# Mutating a nanobody against a bacterial Trm112 family protein

The target was a bacterial protein of the Trm112 family. Its binding site centred on a β-strand, with contributions from a nearby loop, a helix and other strand residues.

Target sequence: MNASLLNKLCCPIDKHDLNIRIFAQHEDGEIKEALLTCPACSRYYPVVYGIPIMTPDAYREKALEEPILQKWGLEIAEGASQPFLLKE

Starting nanobody (VHH) sequence: QVQLVESGGGLVQAGGSLRLSCAASGRTSSIQAMGWFRQAPGKEREIVGAILWHDGSTYYADSVRGRVTISRDYAQNTVYLQMNSLKPEDTAVYYCAAQDDYRLSGGFYEEDFKYWGQGTQVTVSS

Structure prediction before any mutation:
Amino acid sequence: MNASLLNKLCCPIDKHDLNIRIFAQHEDGEIKEALLTCPACSRYYPVVYGIPIMTPDAYREKALEEPILQKWGLEIAEGASQPFLLKE
Amino acid sequence: QVQLVESGGGLVQAGGSLRLSCAASGRTSSIQAMGWFRQAPGKEREIVGAILWHDGSTYYADSVRGRVTISRDYAQNTVYLQMNSLKPEDTAVYYCAAQDDYRLSGGFYEEDFKYWGQGTQVTVSS
Repeated sequence: MNASLLNKLCCPIDKHDLNIRIFAQHEDGEIKEALLTCPACSRYYPVVYGIPIMTPDAYREKALEEPILQKWGLEIAEGASQPFLLKE
Repeated sequence: QVQLVESGGGLVQAGGSLRLSCAASGRTSSIQAMGWFRQAPGKEREIVGAILWHDGSTYYADSVRGRVTISRDYAQNTVYLQMNSLKPEDTAVYYCAAQDDYRLSGGFYEEDFKYWGQGTQVTVSS
């Protein structure tokens, strides 16, 4: 994922600007692994293999995302009334 | 979880140069950007500049543009502020700061920096 695509991303739920934490970036500046977070609704959106996972909730699987989140040292908030939140 | 320690401050004559260092320790893998701030006597703290940790992009305040350079050393988890052509108005306490994420929209704001050093005094004599 390159810088021009980053400038076009916003929270798919509320259209808010996102914050980023980069975990892996190639020397050409391409972002391979990162975490996008919405400061308005607290939802997270992982970037894996350079692809942001920003699809509707029905098409996201927490079990498929957990291994990369664990690699990054992050945990999904369990039992939350809203999906796709991280433990503090 | 991240500790920052500045060094390299001191007394220097106007027109001189000085290099500040900031060593990071603790959970340094969480660092996404580092910045330099300064506070002159009787003034509010202001940004001097910042660097994105992963790609090395730098940003400078207009008040110091062309006179300072920020660089980093990955092996030592250290960021540097090289200051040249120093003026008496550059006299301040200089702070190193770090943040663990950053805005896609850009910009560096003091309230976004979570980790701060204790500061190092720079005094520029005329």

Residues are numbered sequentially along each chain, not by an antibody scheme. All structures and outcomes came from computational prediction, and none was confirmed by experiment.

In the starting model, the binder's third complementarity-determining region (CDR3) ran along target residues Asp17 to Arg21, forming main-chain hydrogen bonds, while CDR1 and CDR2 met target Ile22. Each step mutated the working design, meaning the best design so far.

1. Asp100Thr changed a CDR3 residue whose backbone formed a hydrogen bond to target Arg21. Incorporating it was predicted to reduce affinity. The threonine only grazed Arg21 and the bond was gone, suggesting that aspartate helped to position this part of the loop.

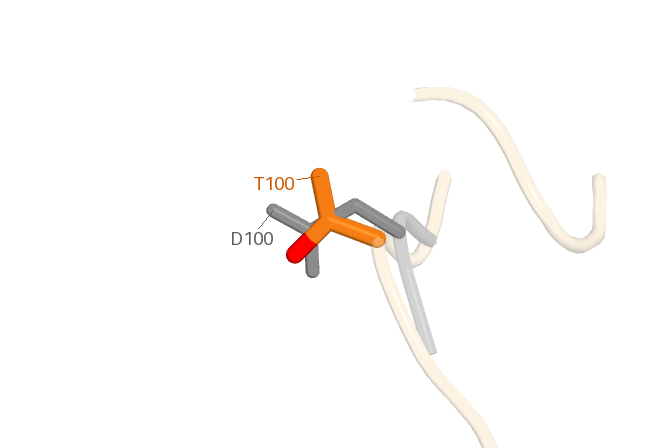
Asp100Thr, with the old side chain in gray and the new in orange; target residues, blue in close-ups, are too distant to appear here. Here and below, any dashes link polar atoms that lie close in one sampled model; the text follows the consensus of the predictions, so the two can differ.

2. Asp100Trp put a large aromatic residue at the same position beside target Arg21. In this variant, modelled binding was weaker than in the working design. The hydrogen bond again gave way to a marginal contact, so neither a small branched side chain nor a bulky one stood in for aspartate.

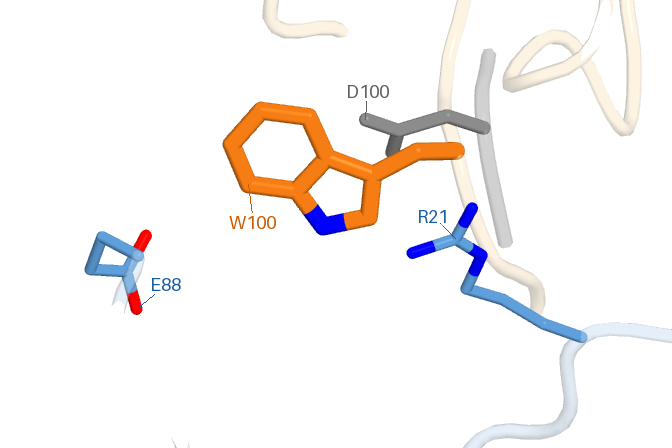
Asp100Trp, shown with target Arg21 and Glu88.

3. Gln32Phe replaced a CDR1 glutamine that lay against target Arg21 and Ile22 and hydrogen-bonded to the Ile22 backbone. The swap was expected to leave a much weaker binder. No reliable binding arrangement emerged. A phenyl ring cannot reproduce the amide's hydrogen bond, which may account for the loss.

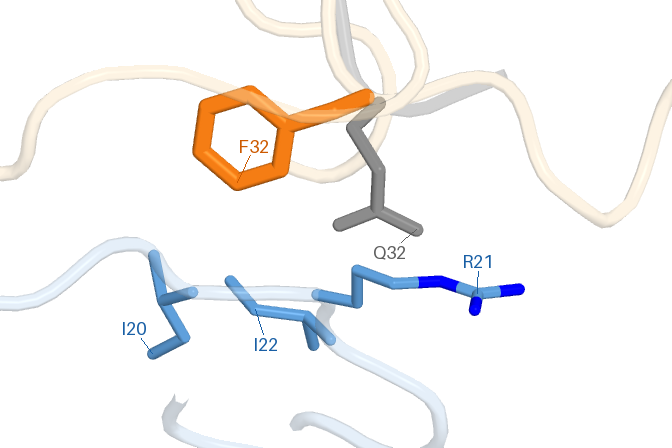
Gln32Phe, overlaid on the earlier design's pose, with target Ile20, Arg21 and Ile22.

4. Gly107Glu added an acidic side chain at a CDR3 position that had no consistent contact with the target. In predicted binding, the variant was superior, and it became the working design. The glutamate made no lasting contact either, so the contacts did not explain the gain.

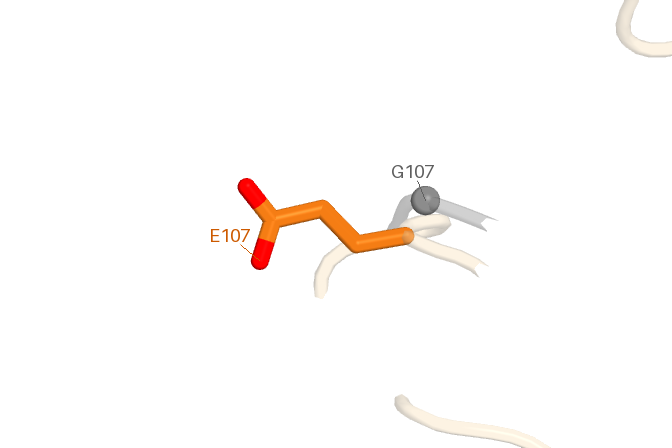
Gly107Glu, with no target residue near enough to be drawn.

5. Tyr102Phe/Leu104Ile altered two CDR3 residues. Tyr102 shared a main-chain hydrogen bond with target Ile20 and rested on Ile20 and Ile22. Leu104 bonded likewise with target Leu18 and sat among Leu6, Leu18, Ile20 and Leu36. The double mutant was predicted to bind more avidly, and both mutations joined Gly107Glu in the working design. Both hydrogen bonds survived, and Phe102 kept the same neighbours. Ile104 exchanged target Leu36 for Leu9, while binder Gln32 lost its packing against target Ile22. Shedding a hydroxyl or moving a side-chain branch may have suited this nonpolar surface, but neither mutation was tested alone.

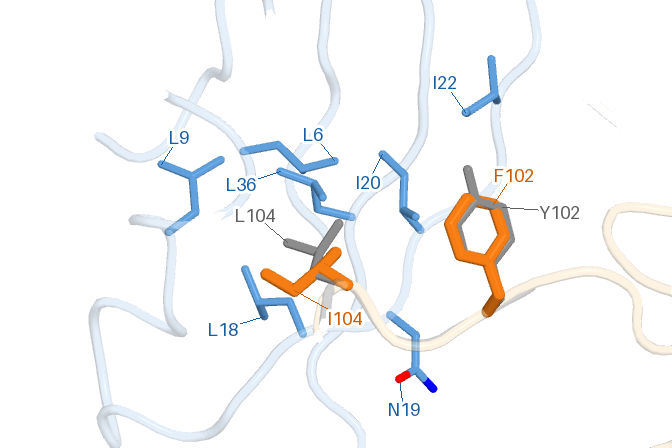
Tyr102Phe/Leu104Ile, among target Leu6, Leu9, Leu18, Ile20, Ile22 and Leu36.

6. Asp100Glu/Arg103Ser lengthened the acidic residue whose backbone bonded to target Arg21 and removed a CDR3 arginine that brushed target Leu18 and Asn19. The prediction was a large reduction in binding. The binder could not be placed with confidence, and the effects of the two mutations could not be separated.

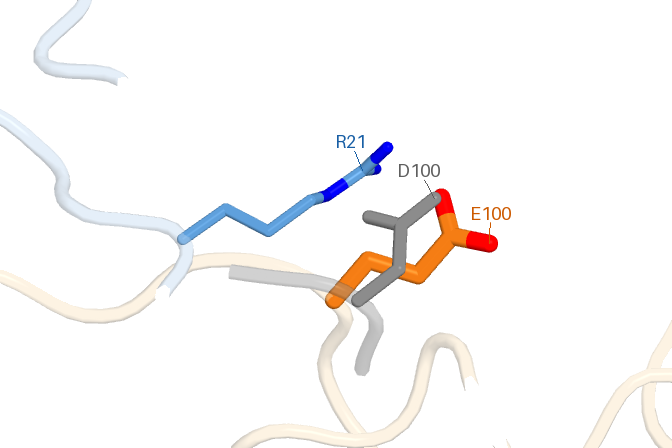
The Asp100Glu mutation, beside target Arg21.

7. Asp100Thr was tried again in the updated working design, where the Asp100 backbone still bonded to target Arg21. Incorporating it was predicted to reduce affinity sharply. As in step 1, threonine scarcely reached Arg21, and this time binder His54 also lost contact with target Gln25. That change in another loop suggested a shift in how the binder sat.

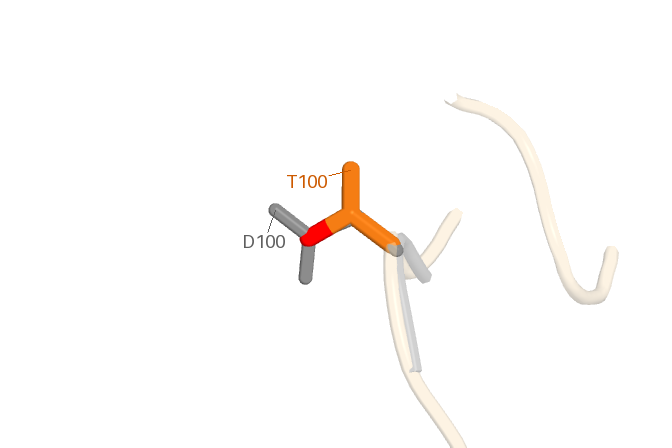
Asp100Thr, with no target residue within drawing distance.

8. His54Gln changed the CDR2 residue that leaned on target Ile22 and Gln25. In this variant, computed binding was weaker than in the working design. The glutamine kept Ile22 but lost Gln25, although binder Gln32 regained its packing against Ile22. The flat histidine ring probably spanned the two target residues better than a flexible amide side chain did.

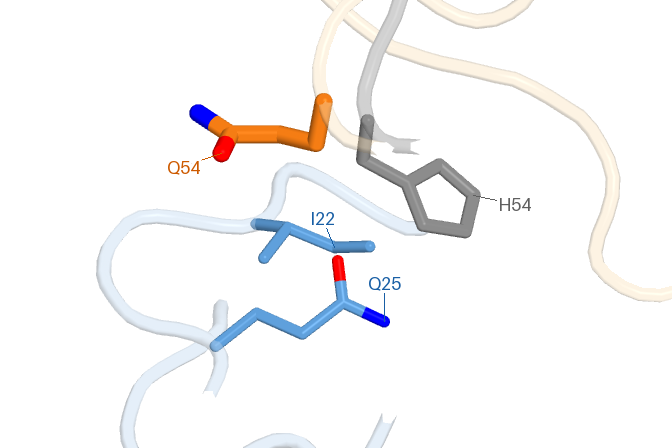
His54Gln, shown with target Ile22 and Gln25.

9. Asp100Trp was also repeated, again replacing the residue bonded to target Arg21. The swap was expected to leave a far weaker binder. Here the backbone hydrogen bond persisted, while binder His54 lost its contact with target Gln25. Loss of that bond therefore could not explain every result at position 100. Aspartate's short, negatively charged side chain may instead have supported the loop's shape or complemented the nearby target arginine.

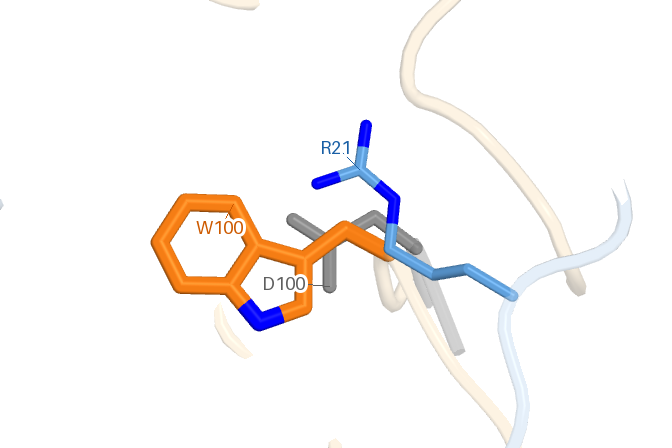
Asp100Trp, beside target Arg21.

10. Gln32Asp put a shorter, charged residue in place of the glutamine that touched target Arg21 and bonded to the backbone of target Ile22. In predicted binding, the variant was far inferior to the working design, and it had no dependable placement on the target. Together with step 3, this suggested that the position needed glutamine's reach and hydrogen-bonding pattern, which a negative charge near Arg21 could not replace.

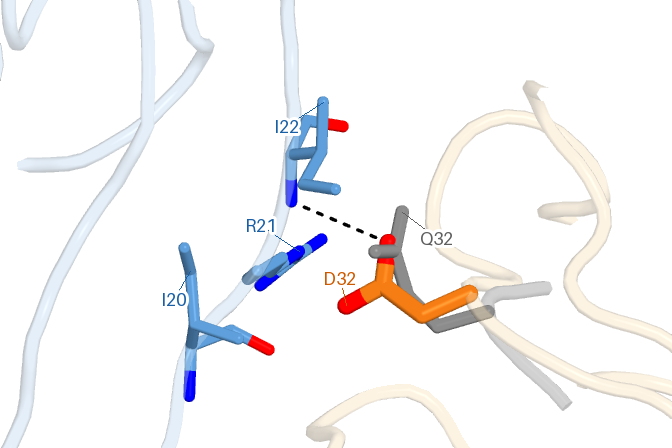
Gln32Asp, shown with target Ile20, Arg21 and Ile22.

11. Phe102Gly/Ile104Leu removed the ring lying on target Ile20 and Ile22 and restored leucine where isoleucine met target Leu6, Leu9, Leu18 and Ile20. This binder was predicted to bind much less avidly, and its modelled position was uncertain. Leucine had been compatible with the starting interface, so glycine was the likelier cause: it offers no side chain for packing and loosens the backbone. The pair did not establish this, however.

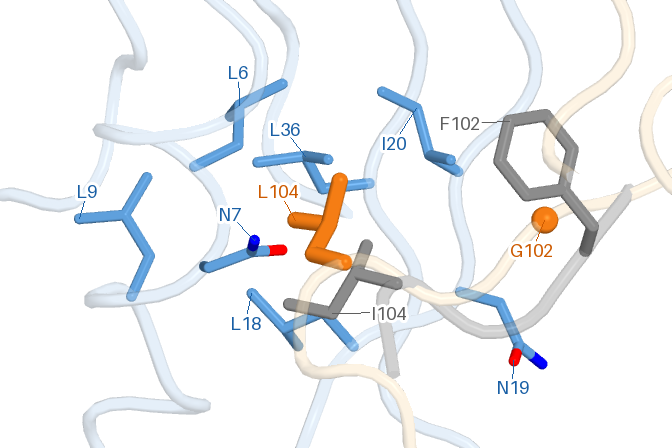
Phe102Gly/Ile104Leu, with target residues including Leu6, Leu9, Leu18, Ile20 and Leu36.

12. Gln32Phe/Ile104Met replaced both the glutamine bonded to target Ile22 and the isoleucine in the target's leucine-rich patch. The prediction was a steep fall in binding, with no trustworthy model of the complex. Gln32Phe had been very damaging alone in step 3, so little could be inferred about methionine.

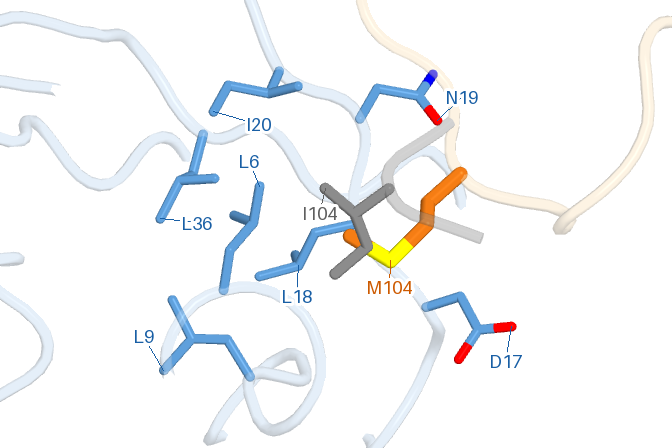
The Ile104Met mutation, overlaid on the earlier design's pose, near target Leu6, Leu9, Leu18, Ile20 and Leu36.

13. Gln32Leu/Ile104Trp changed the same two contacts, with target Ile22 and with the patch around target Leu18. Incorporating the pair was predicted to reduce affinity greatly, and no well-defined complex resulted. Leucine lacks glutamine's hydrogen-bonding amide, and tryptophan may have been too large for the patch. Either or both could have been responsible.

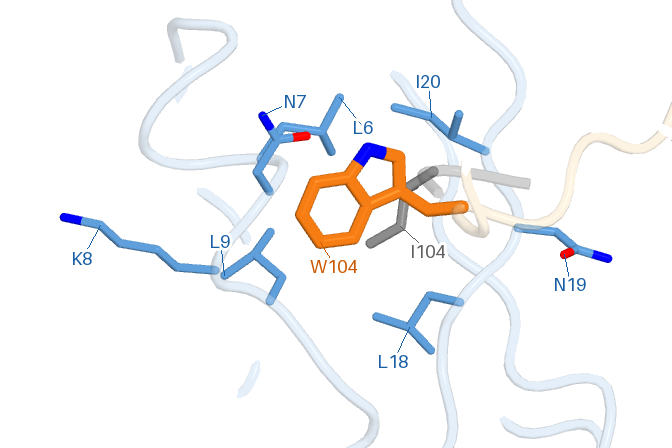
The Ile104Trp mutation, overlaid on the earlier design's pose, near target Leu6 to Leu9 and Leu18 to Ile20.

14. Ser30Gln lengthened a CDR1 residue that only skimmed target Arg21. In this variant, predicted binding was about as strong as in the working design, which was retained. The glutamine found no stable partner on the target, consistent with a peripheral position that contributed little.

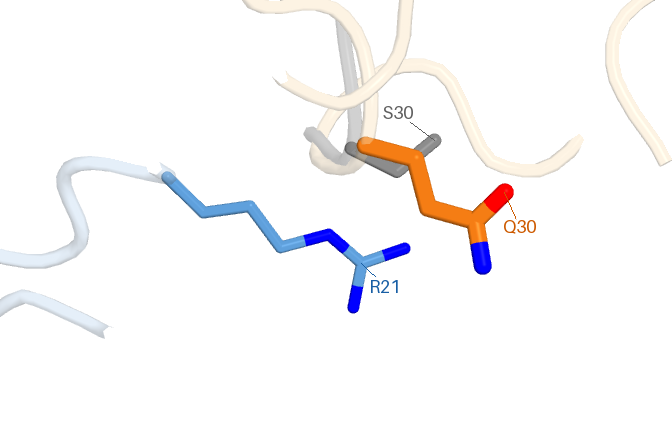
Ser30Gln, shown with target Arg21.

15. Arg103Asn/Ile104Lys replaced the arginine in light contact with target Leu18 and Asn19, along with the isoleucine set against target Leu6, Leu9, Leu18 and Ile20. The swap was expected to leave a much poorer binder, and no convincing bound arrangement was found. Burying a charged lysine among nonpolar side chains was a plausible cause. However, both variants lacking Arg103 fared badly, so its removal may also have mattered.

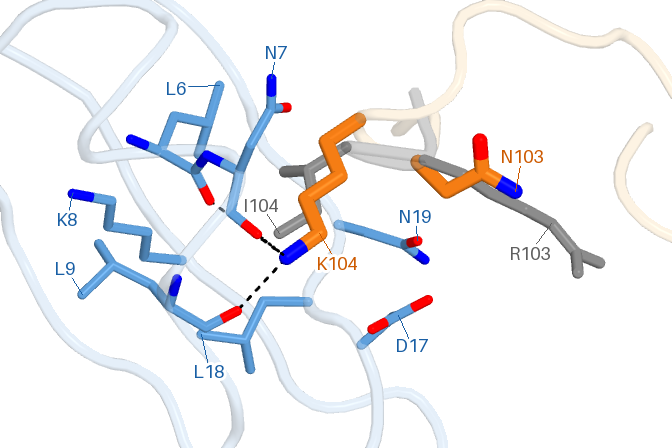
Arg103Asn/Ile104Lys, near target Leu6 to Leu9 and Asp17 to Asn19.

16. Asp101Trp exchanged a CDR3 aspartate lying against target Asn19 and Arg21 for an aromatic residue. In predicted binding, the variant was superior, and it became the working design. Tryptophan touched the same two residues. Its broad indole ring may have covered them more fully, since such rings can stack against amide and guanidinium groups.

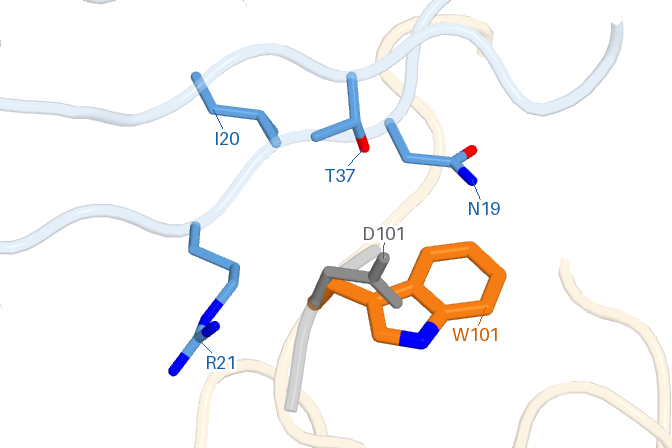
Asp101Trp, shown with target Asn19, Ile20, Arg21 and Thr37.

The best design overall was Asp101Trp/Tyr102Phe/Leu104Ile/Gly107Glu. It was predicted to bind far better than the starting nanobody, and its interface was modelled with confidence.

Final sequence: QVQLVESGGGLVQAGGSLRLSCAASGRTSSIQAMGWFRQAPGKEREIVGAILWHDGSTYYADSVRGRVTISRDYAQNTVYLQMNSLKPEDTAVYYCAAQDWFRISGEFYEEDFKYWGQGTQVTVSS

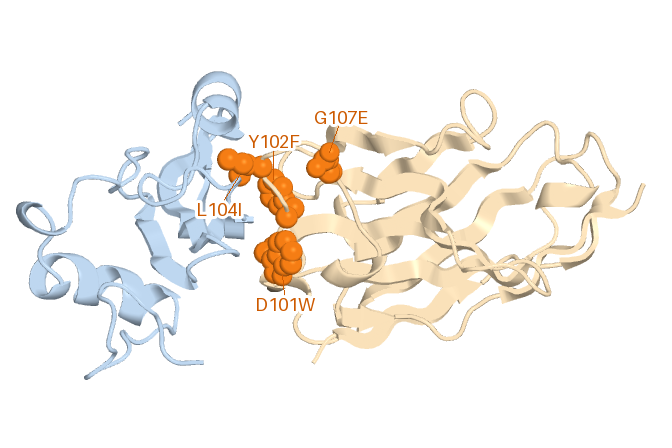
The final complex, with the target in pale blue, the binder in pale orange and the side chains that differ from the start as orange spheres.

Against this target, the predictions favored a CDR3 that paired its backbone with target Leu18 and Ile20 and covered the adjoining surface with largely nonpolar side chains. Binder positions 101, 102 and 104 carried this contact: tryptophan at 101 over target Asn19 and Arg21, phenylalanine at 102 over target Ile20 and Ile22, and a branched aliphatic residue such as isoleucine at 104 in the leucine-rich patch. Around this core, the predictions favored binder Gln32 for its hydrogen bond to the target backbone, His54 beside target Ile22, and Asp100. They also favored Glu107, although it made no consistent contact.

The predictions argued against threonine or tryptophan at binder position 100, phenylalanine or aspartate at 32, and glutamine at 54. Glycine at 102 and lysine or tryptophan at 104 also looked unfavorable, as did Gln32Leu, Asp100Glu and replacement of Arg103, but that evidence came only from paired mutations.